# Tuning a minibinder against an Elopomorpha interleukin

Target, an interleukin from Elopomorpha: MCAVLDQRTLKLTEVMKELNLLNRGVQHNGLRLNTPTSDVEECCALKALSCFRENLQLLPTANKRHQHKLTKSLKSQMIVNSVNTCSQEEIQKATCPRCDSFPKRDTKEFVRELESLLQKTYSRLVERED

Starting minibinder: NNKEEIEEMLRELIEIIDRLMQYFAEQGRYDLEEQFDLLYDDVKDILDEIENKDLSQEEIDELMQDLYQDIFFVMLLVILDEAERRQQQ

Co-folded model of the target and the binder:
Amino acid sequence: MCAVLDQRTLKLTEVMKELNLLNRGVQHNGLRLNTPTSDVEECCALKALSCFRENLQLLPTANKRHQHKLTKSLKSQMIVNSVNTCSQEEIQKATCPRCDSFPKRDTKEFVRELESLLQKTYSRLVERED
Amino acid sequence: NNKEEIEEMLRELIEIIDRLMQYFAEQGRYDLEEQFDLLYDDVKDILDEIENKDLSQEEIDELMQDLYQDIFFVMLLVILDEAERRQQQ
């Protein structure tokens, strides 16, 4: 099966579309944002997602509606449960960086890293459905 | 004319979505309730923009196209949820 259509992969596709729409209106003004990177420990993925949400509010954009919509979408249980691969016990044992300790990246890099997290999540879900 | 008709349609849609949220909550389908809640919030934001900004017809049409796509995705989520439940039972 080339693709498996289910609620989580469909929602991830919708959320990545929301990110792309937001990105079209992003204004490059030299702002740098704390940006979780792809090398963050797997059991810290929810902390990274939270950090993305916090910094997403600071993104300079003409389209405030898309900014608010994406922020709310990234809080949804369907997305949160898709991103997380760890038990509560494993998360408790993990040593996760604070949001303010992540590298500061420009707005283009910030969006790219958020998209990377979502794409990684999507790929993992598609592989699991096989 | 057209603006006022769209505004009234959006107000009716908000009420329909609110009833759908209640329907799915009563069934314990909280993931779907959450998705309709996101749609509810966005429809209210769209209505606010149309009511309080001086938007061109092209801008209003673009907002409505975005909304139609969002409604379609939420309807697909419902269909997929039902299909998965039937397959697992």

The site is mostly helical. One side presents the target's Q7, L10, K11, E14 and K17; the other offers the basic R65, K69 and K72, followed by S76, Q77 and M78. Binder helix 2 lies mainly along the basic stretch, while helix 3 runs across L10.

All structures and changes in binding described here are computed, not measured. Each candidate is made from, and compared with, the best design so far, called the template.

## Candidate 1: N2S/M9I/E51Q/D70N

N2S/M9I/E51Q/D70N is predicted to diminish binding sharply. Only position 70, on helix 3, has steady target contacts. Its aspartate sits near the target's like-charged E14 but forms a salt bridge with K69; asparagine instead hydrogen-bonds to the target's K17. Losing the bridge may outweigh relieving the repulsion, although the other substitutions could contribute.

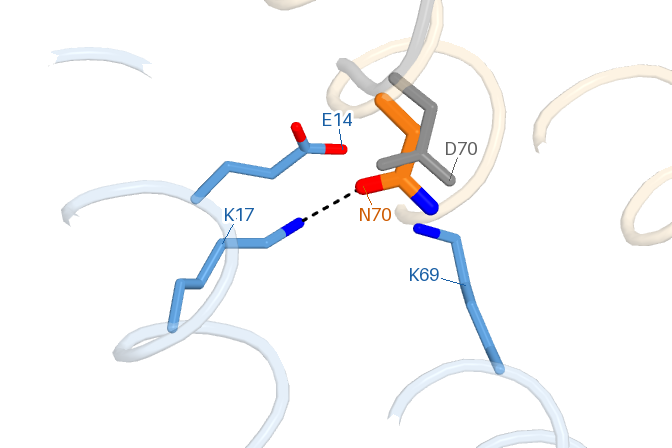
D70N near the target's E14, K17 and K69, with the old side chain gray, the new one orange and target residues blue. Throughout, dashed lines are the polar contacts of just the one model drawn; only those that persist from model to model count as bonds in the text.

## Candidate 2: D31E/I46V/D81F/E84N

With D31E/I46V/D81F/E84N, predicted binding is essentially unchanged. On helix 3, positions 81 and 84 previously only grazed the target's Q7. Now F81 packs against Q7 and M78, and N84 hydrogen-bonds to Q7. On helix 2, V46 retains isoleucine's contact with the target's R65, while E31 makes no lasting contact. The added interactions bring no net benefit, and the template stays.

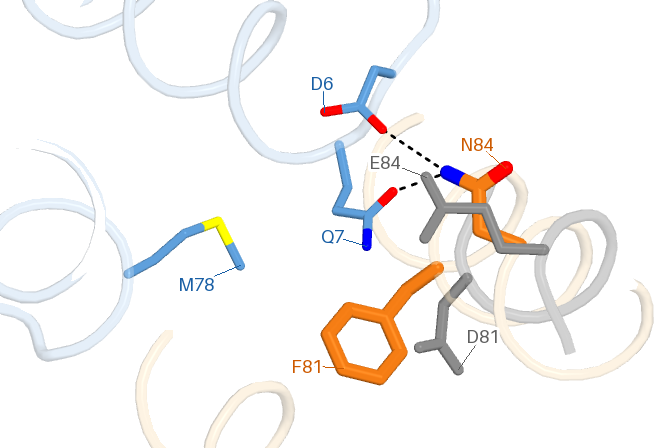
D81F and E84N with the target's D6, Q7 and M78.

## Candidate 3: D45Y

D45Y, on helix 2, gives a predicted loss. Both side chains pack against the target's R65, and the binder's D70 gains a salt bridge to that arginine. Removing negative charge beside a basic patch could be costly, but the contacts alone do not explain the result.

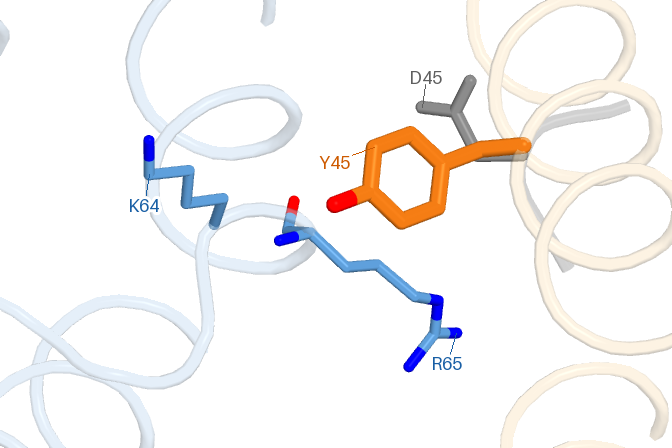
D45Y beside the target's K64 and R65.

## Candidate 4: L77F

L77F leaves expected affinity about the same. The leucine, on helix 3, packs against the target's Q7 and L10, with a backbone hydrogen bond to Q7. Phenylalanine loses that bond but keeps the packing and reaches the target's M78. There appears to be room for a ring, with no advantage, so leucine remains.

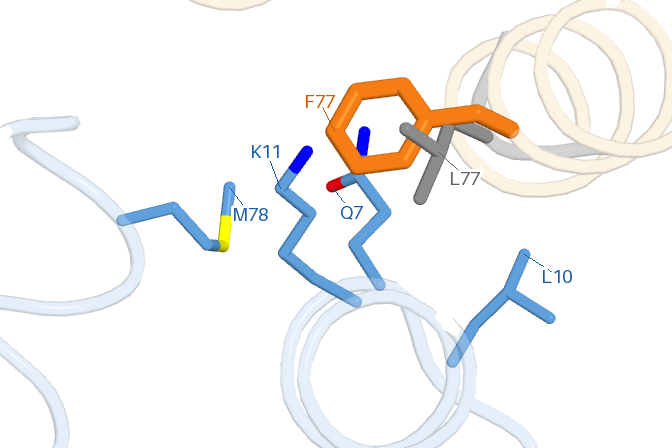
L77F among the target's Q7, L10, K11 and M78.

## Candidate 5: D42E

The modelled interface deteriorates markedly with D42E. From helix 2, aspartate forms salt bridges with the target's R65 and K69, whereas glutamate holds only K69. The binder's D45 and I46 also lose their packing on R65. Since charge is conserved, the extra methylene group probably misplaces the carboxylate and unsettles the contacts around the arginine.

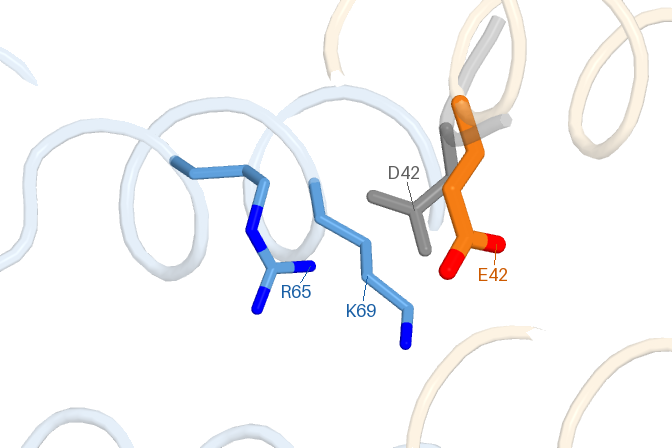
D42E with the target's R65 and K69.

## Candidate 6: E49D

The E49D variant is expected to be a weaker binder. Either acid, at this helix 2 position, only brushes the target's R65, so the contacts offer no clear explanation. Aspartate's shorter reach and lower helix propensity are possible causes.

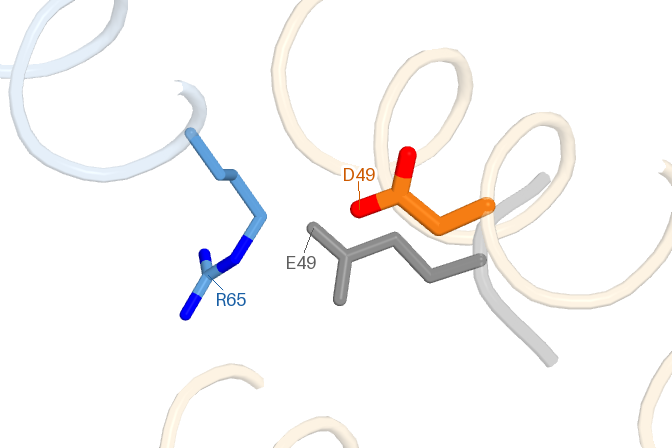
E49D near the target's R65.

## Candidate 7: L77T

L77T is expected to reduce affinity. Threonine still touches the target's Q7, but loses the backbone hydrogen bond and the packing on L10. Elsewhere, the binder's E49 gains a salt bridge to the target's R65, and E84 a hydrogen bond to Q7, without compensating. Given that phenylalanine is tolerated, position 77 seems to need a large hydrophobic side chain.

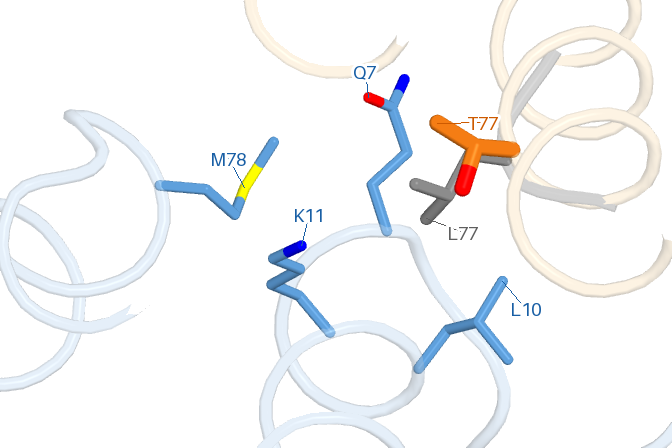
L77T among the target's Q7, L10, K11 and M78.

## Candidate 8: Q69H

Q69H, on helix 3, is predicted to boost binding. Glutamine hydrogen-bonds to the target's K17; histidine instead hydrogen-bonds to E14 and packs against it. A ring that supplies both a donor and a flat surface plausibly suits this glutamate. The binder's L77 loses contact with the target's L10, while E49 and E84 gain the same bonds seen in candidate 7. This design becomes the template.

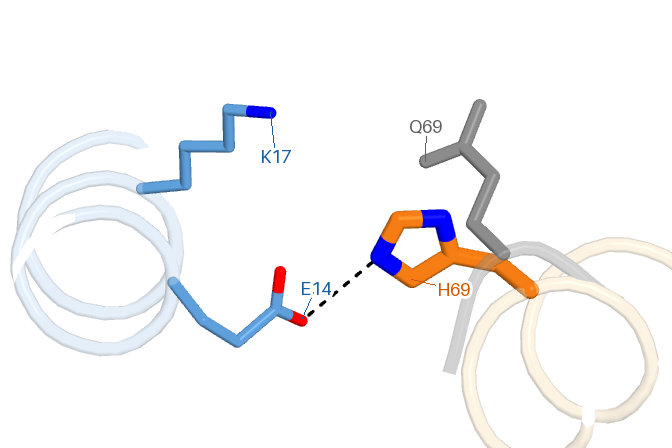
Q69H with the target's E14 and K17.

## Candidate 9: E34N/L38T/D41G/D42E

E34N/L38T/D41G/D42E produces a large predicted loss, and the binder cannot be placed reliably on the target. In the template, E34 holds the target's S76 and Q77, L38 and D41 engage K72, and D42 bridges R65 and K69. The substitutions strip charge and packing surface from helix 2, and glycine may destabilize it. D42E is unfavorable alone, so the cost of the others is unknown.

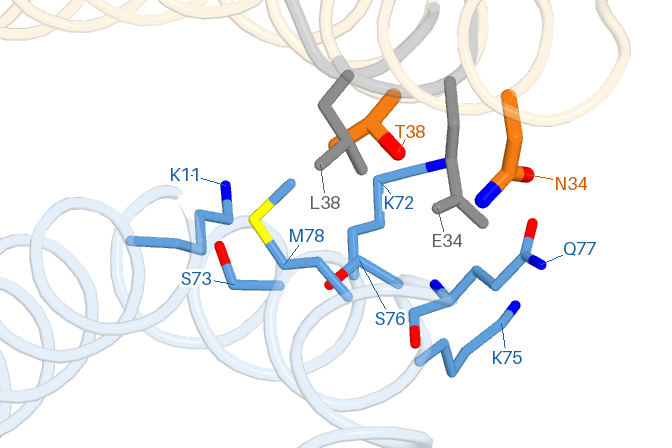
E34N and L38T with the target's K11, K72, S73 and K75 to M78.

## Candidate 10: F73N

F73N is predicted to diminish binding. On helix 3, phenylalanine packs against the target's L10, K11 and E14. Asparagine touches only E14, to which it hydrogen-bonds. The binder's L77 regains the target's L10, but L80 loses it. A polar amide is probably a poor substitute for nonpolar contact with that leucine.

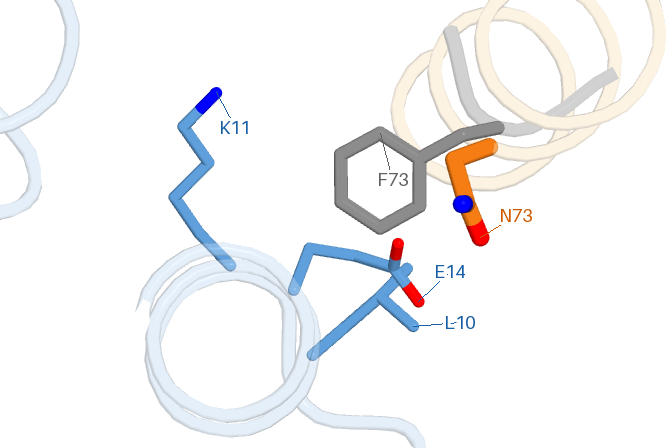
F73N facing the target's L10, K11 and E14.

## Candidate 11: D31N/Q35H/L38I/F73V

D31N/Q35H/L38I/F73V brings a predicted gain. On helix 2, I38 extends leucine's packing on the target's K72 to include K69. H35 gives up glutamine's contacts with the target's K11 but stays against M78, and position 31 remains peripheral. On helix 3, V73 lets go of the target's K11 while keeping L10 and E14, suggesting that a small hydrophobe suffices.

New bonds also link the binder's D37, D45 and H69 to the target's K72, H68 and K17, respectively. No single substitution can be credited, and all four pass into the new template.

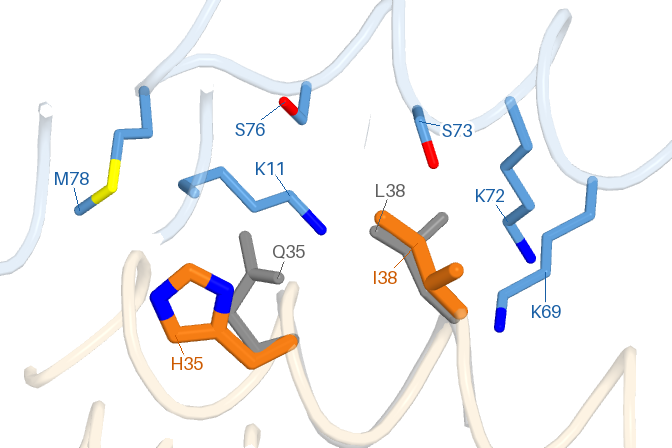
L38I and Q35H with the target's K11, K69, K72, S73, S76 and M78.

## Candidate 12: D45Y

On this template, D45Y makes little predicted difference and is not retained. Aspartate packs against the target's R65 and hydrogen-bonds to H68; tyrosine packs against K64 and R65. The binder's D41 takes over the bond to H68, which may cushion the change. Comparison with candidate 3 suggests that a substitution's cost depends on its surroundings.

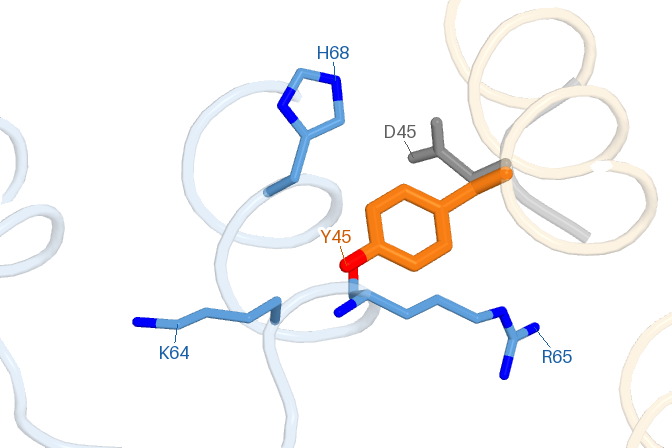
D45Y with the target's K64, R65 and H68.

## Candidate 13: R19E

The modelled interface neither improves nor deteriorates appreciably with R19E. Neither residue, on helix 1, makes steady contact with the target, which probably explains why the charge reversal is tolerated. The template keeps arginine.

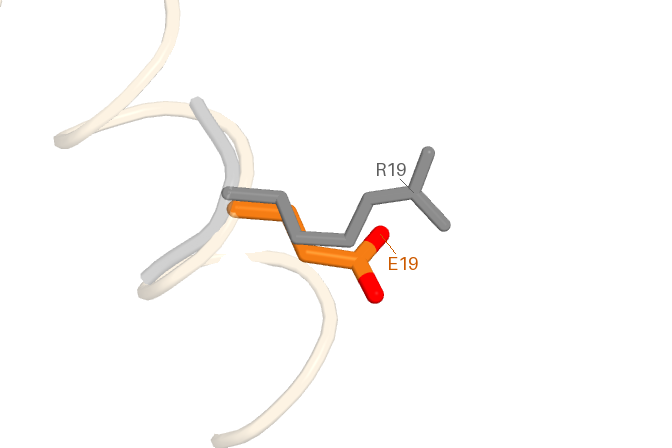
R19E, with no target residue close enough to be drawn.

## Candidate 14: E34Y/I38T/D41E/E49R

The E34Y/I38T/D41E/E49R variant is expected to be a much weaker binder, with no dependable binding arrangement. In the template, E34 hydrogen-bonds to the backbone of the target's Q77, I38 packs on K69 and K72, and D41 and E49 pair with K72 and R65. Arginine at 49 could repel the target's R65, and threonine offers less nonpolar surface, but these helix 2 effects cannot be separated.

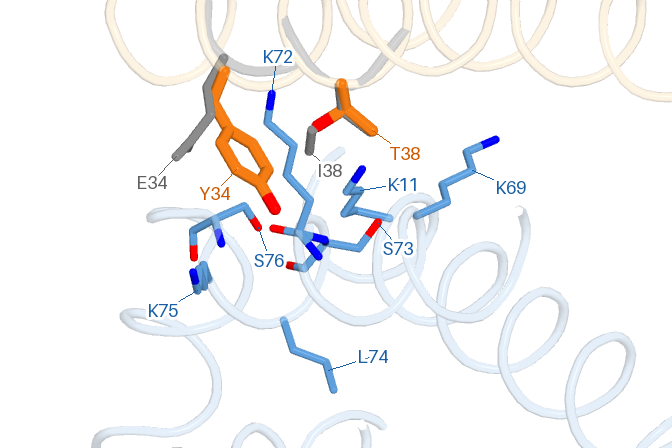
E34Y and I38T, laid onto the template's pose, with the target's K11, K69 and K72 to S76.

## Candidate 15: D37P/L77F/D81E/E84Y

D37P/L77F/D81E/E84Y is expected to reduce affinity greatly. Proline removes the salt bridge to the target's K72 and may distort helix 2. On helix 3, Y84 loses glutamate's bonds to the target's Q7 and R8. E81 keeps a hydrogen bond to Q7, and F77 matches leucine's packing. D37P and E84Y are the likeliest causes, though neither is tested alone.

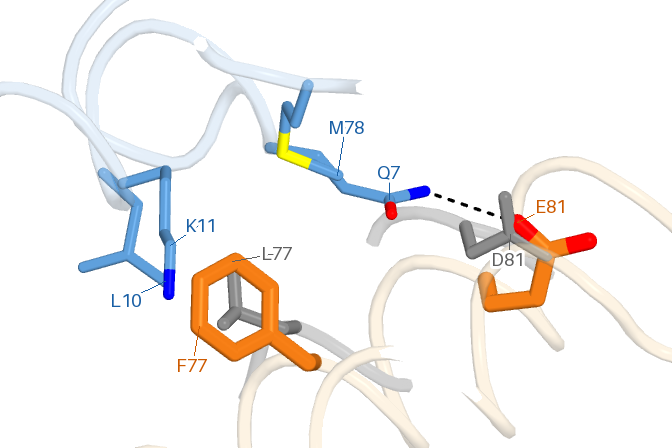
L77F and D81E with the target's Q7, L10, K11 and M78.

## Candidate 16: R19E/H35E/E49M/L77F

R19E/H35E/E49M/L77F leaves predicted binding roughly level. E35 trades packing on the target's M78 for a salt bridge with K11, while F77 picks up M78. M49 still packs on the target's R65 but cannot form glutamate's salt bridge, and E19 stays clear of the interface. Gains and losses may cancel, and the template stands.

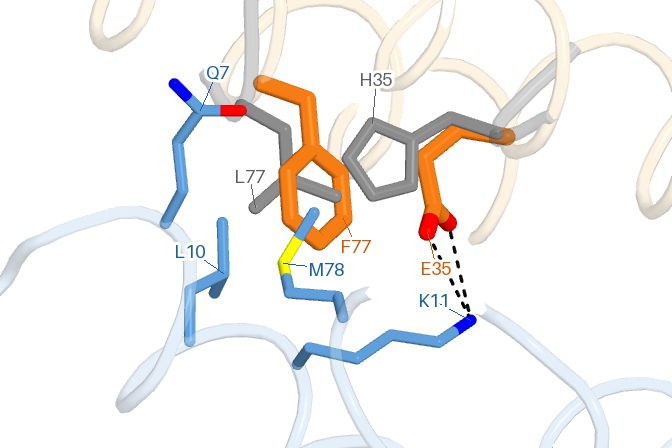
L77F and H35E with the target's Q7, L10, K11 and M78.

## Candidate 17: Q22N/E58A/V74A/L77F

No clear change in affinity is expected from Q22N/E58A/V74A/L77F, so it is not adopted. Position 22 on helix 1 and positions 58 and 74 on helix 3 lack steady target contacts before and after. F77, like leucine, packs against the target's Q7, L10 and K11, consistent with the two being interchangeable here.

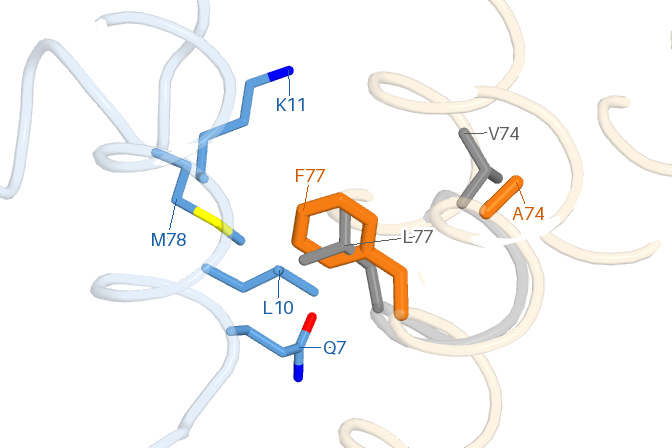
L77F and V74A with the target's Q7, L10, K11 and M78.

## The resulting design

The best design overall is candidate 11: NNKEEIEEMLRELIEIIDRLMQYFAEQGRYNLEEHFDILYDDVKDILDEIENKDLSQEEIDELMQDLYHDIFVVMLLVILDEAERRQQQ

It carries D31N/Q35H/L38I/Q69H/F73V. Its interface is modelled with confidence, and it is expected to be a much stronger binder than the starting design.

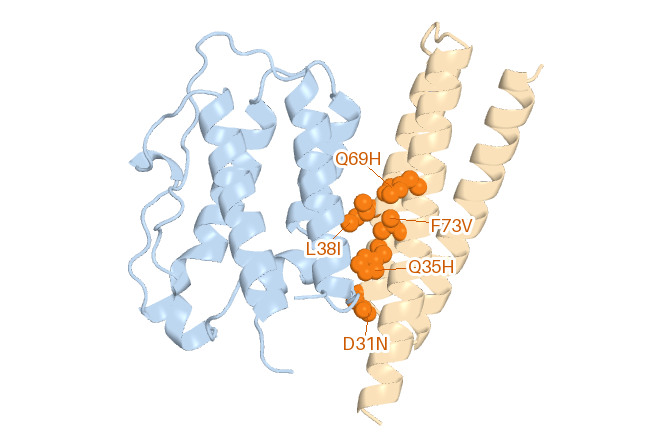
The final complex, with the target pale blue, the binder pale orange and side chains that differ from the start as orange spheres.

## What the target wants from a binder

Against the target's R65, K69 and K72, the predictions favor an acidic binder surface, formed here by D37, D41, D42, E49, D66 and D70. Length matters as well as charge: aspartate is preferred to glutamate at 42, and the reverse holds at 49. The binder's I38 and I46 add nonpolar packing on these basic side chains, while E34 holds the target's Q77 backbone.

Around the target's L10, the predictions favor hydrophobic residues: valine or phenylalanine at binder position 73 and leucine or phenylalanine at 77, alongside L76 and L80. Polar contacts flank this patch. Histidine is favored over glutamine at binder position 69, facing the target's E14 and K17, and the binder's D81 and E84 engage Q7, with E84 also reaching R8.

The clearest things to avoid are D42E, E49D and small polar residues at 73 or 77. Proline or glycine in helix 2, threonine at 38, arginine at 49, tyrosine at 84 and loss of the charge at 70 also look risky, although each appears only in combination with other substitutions.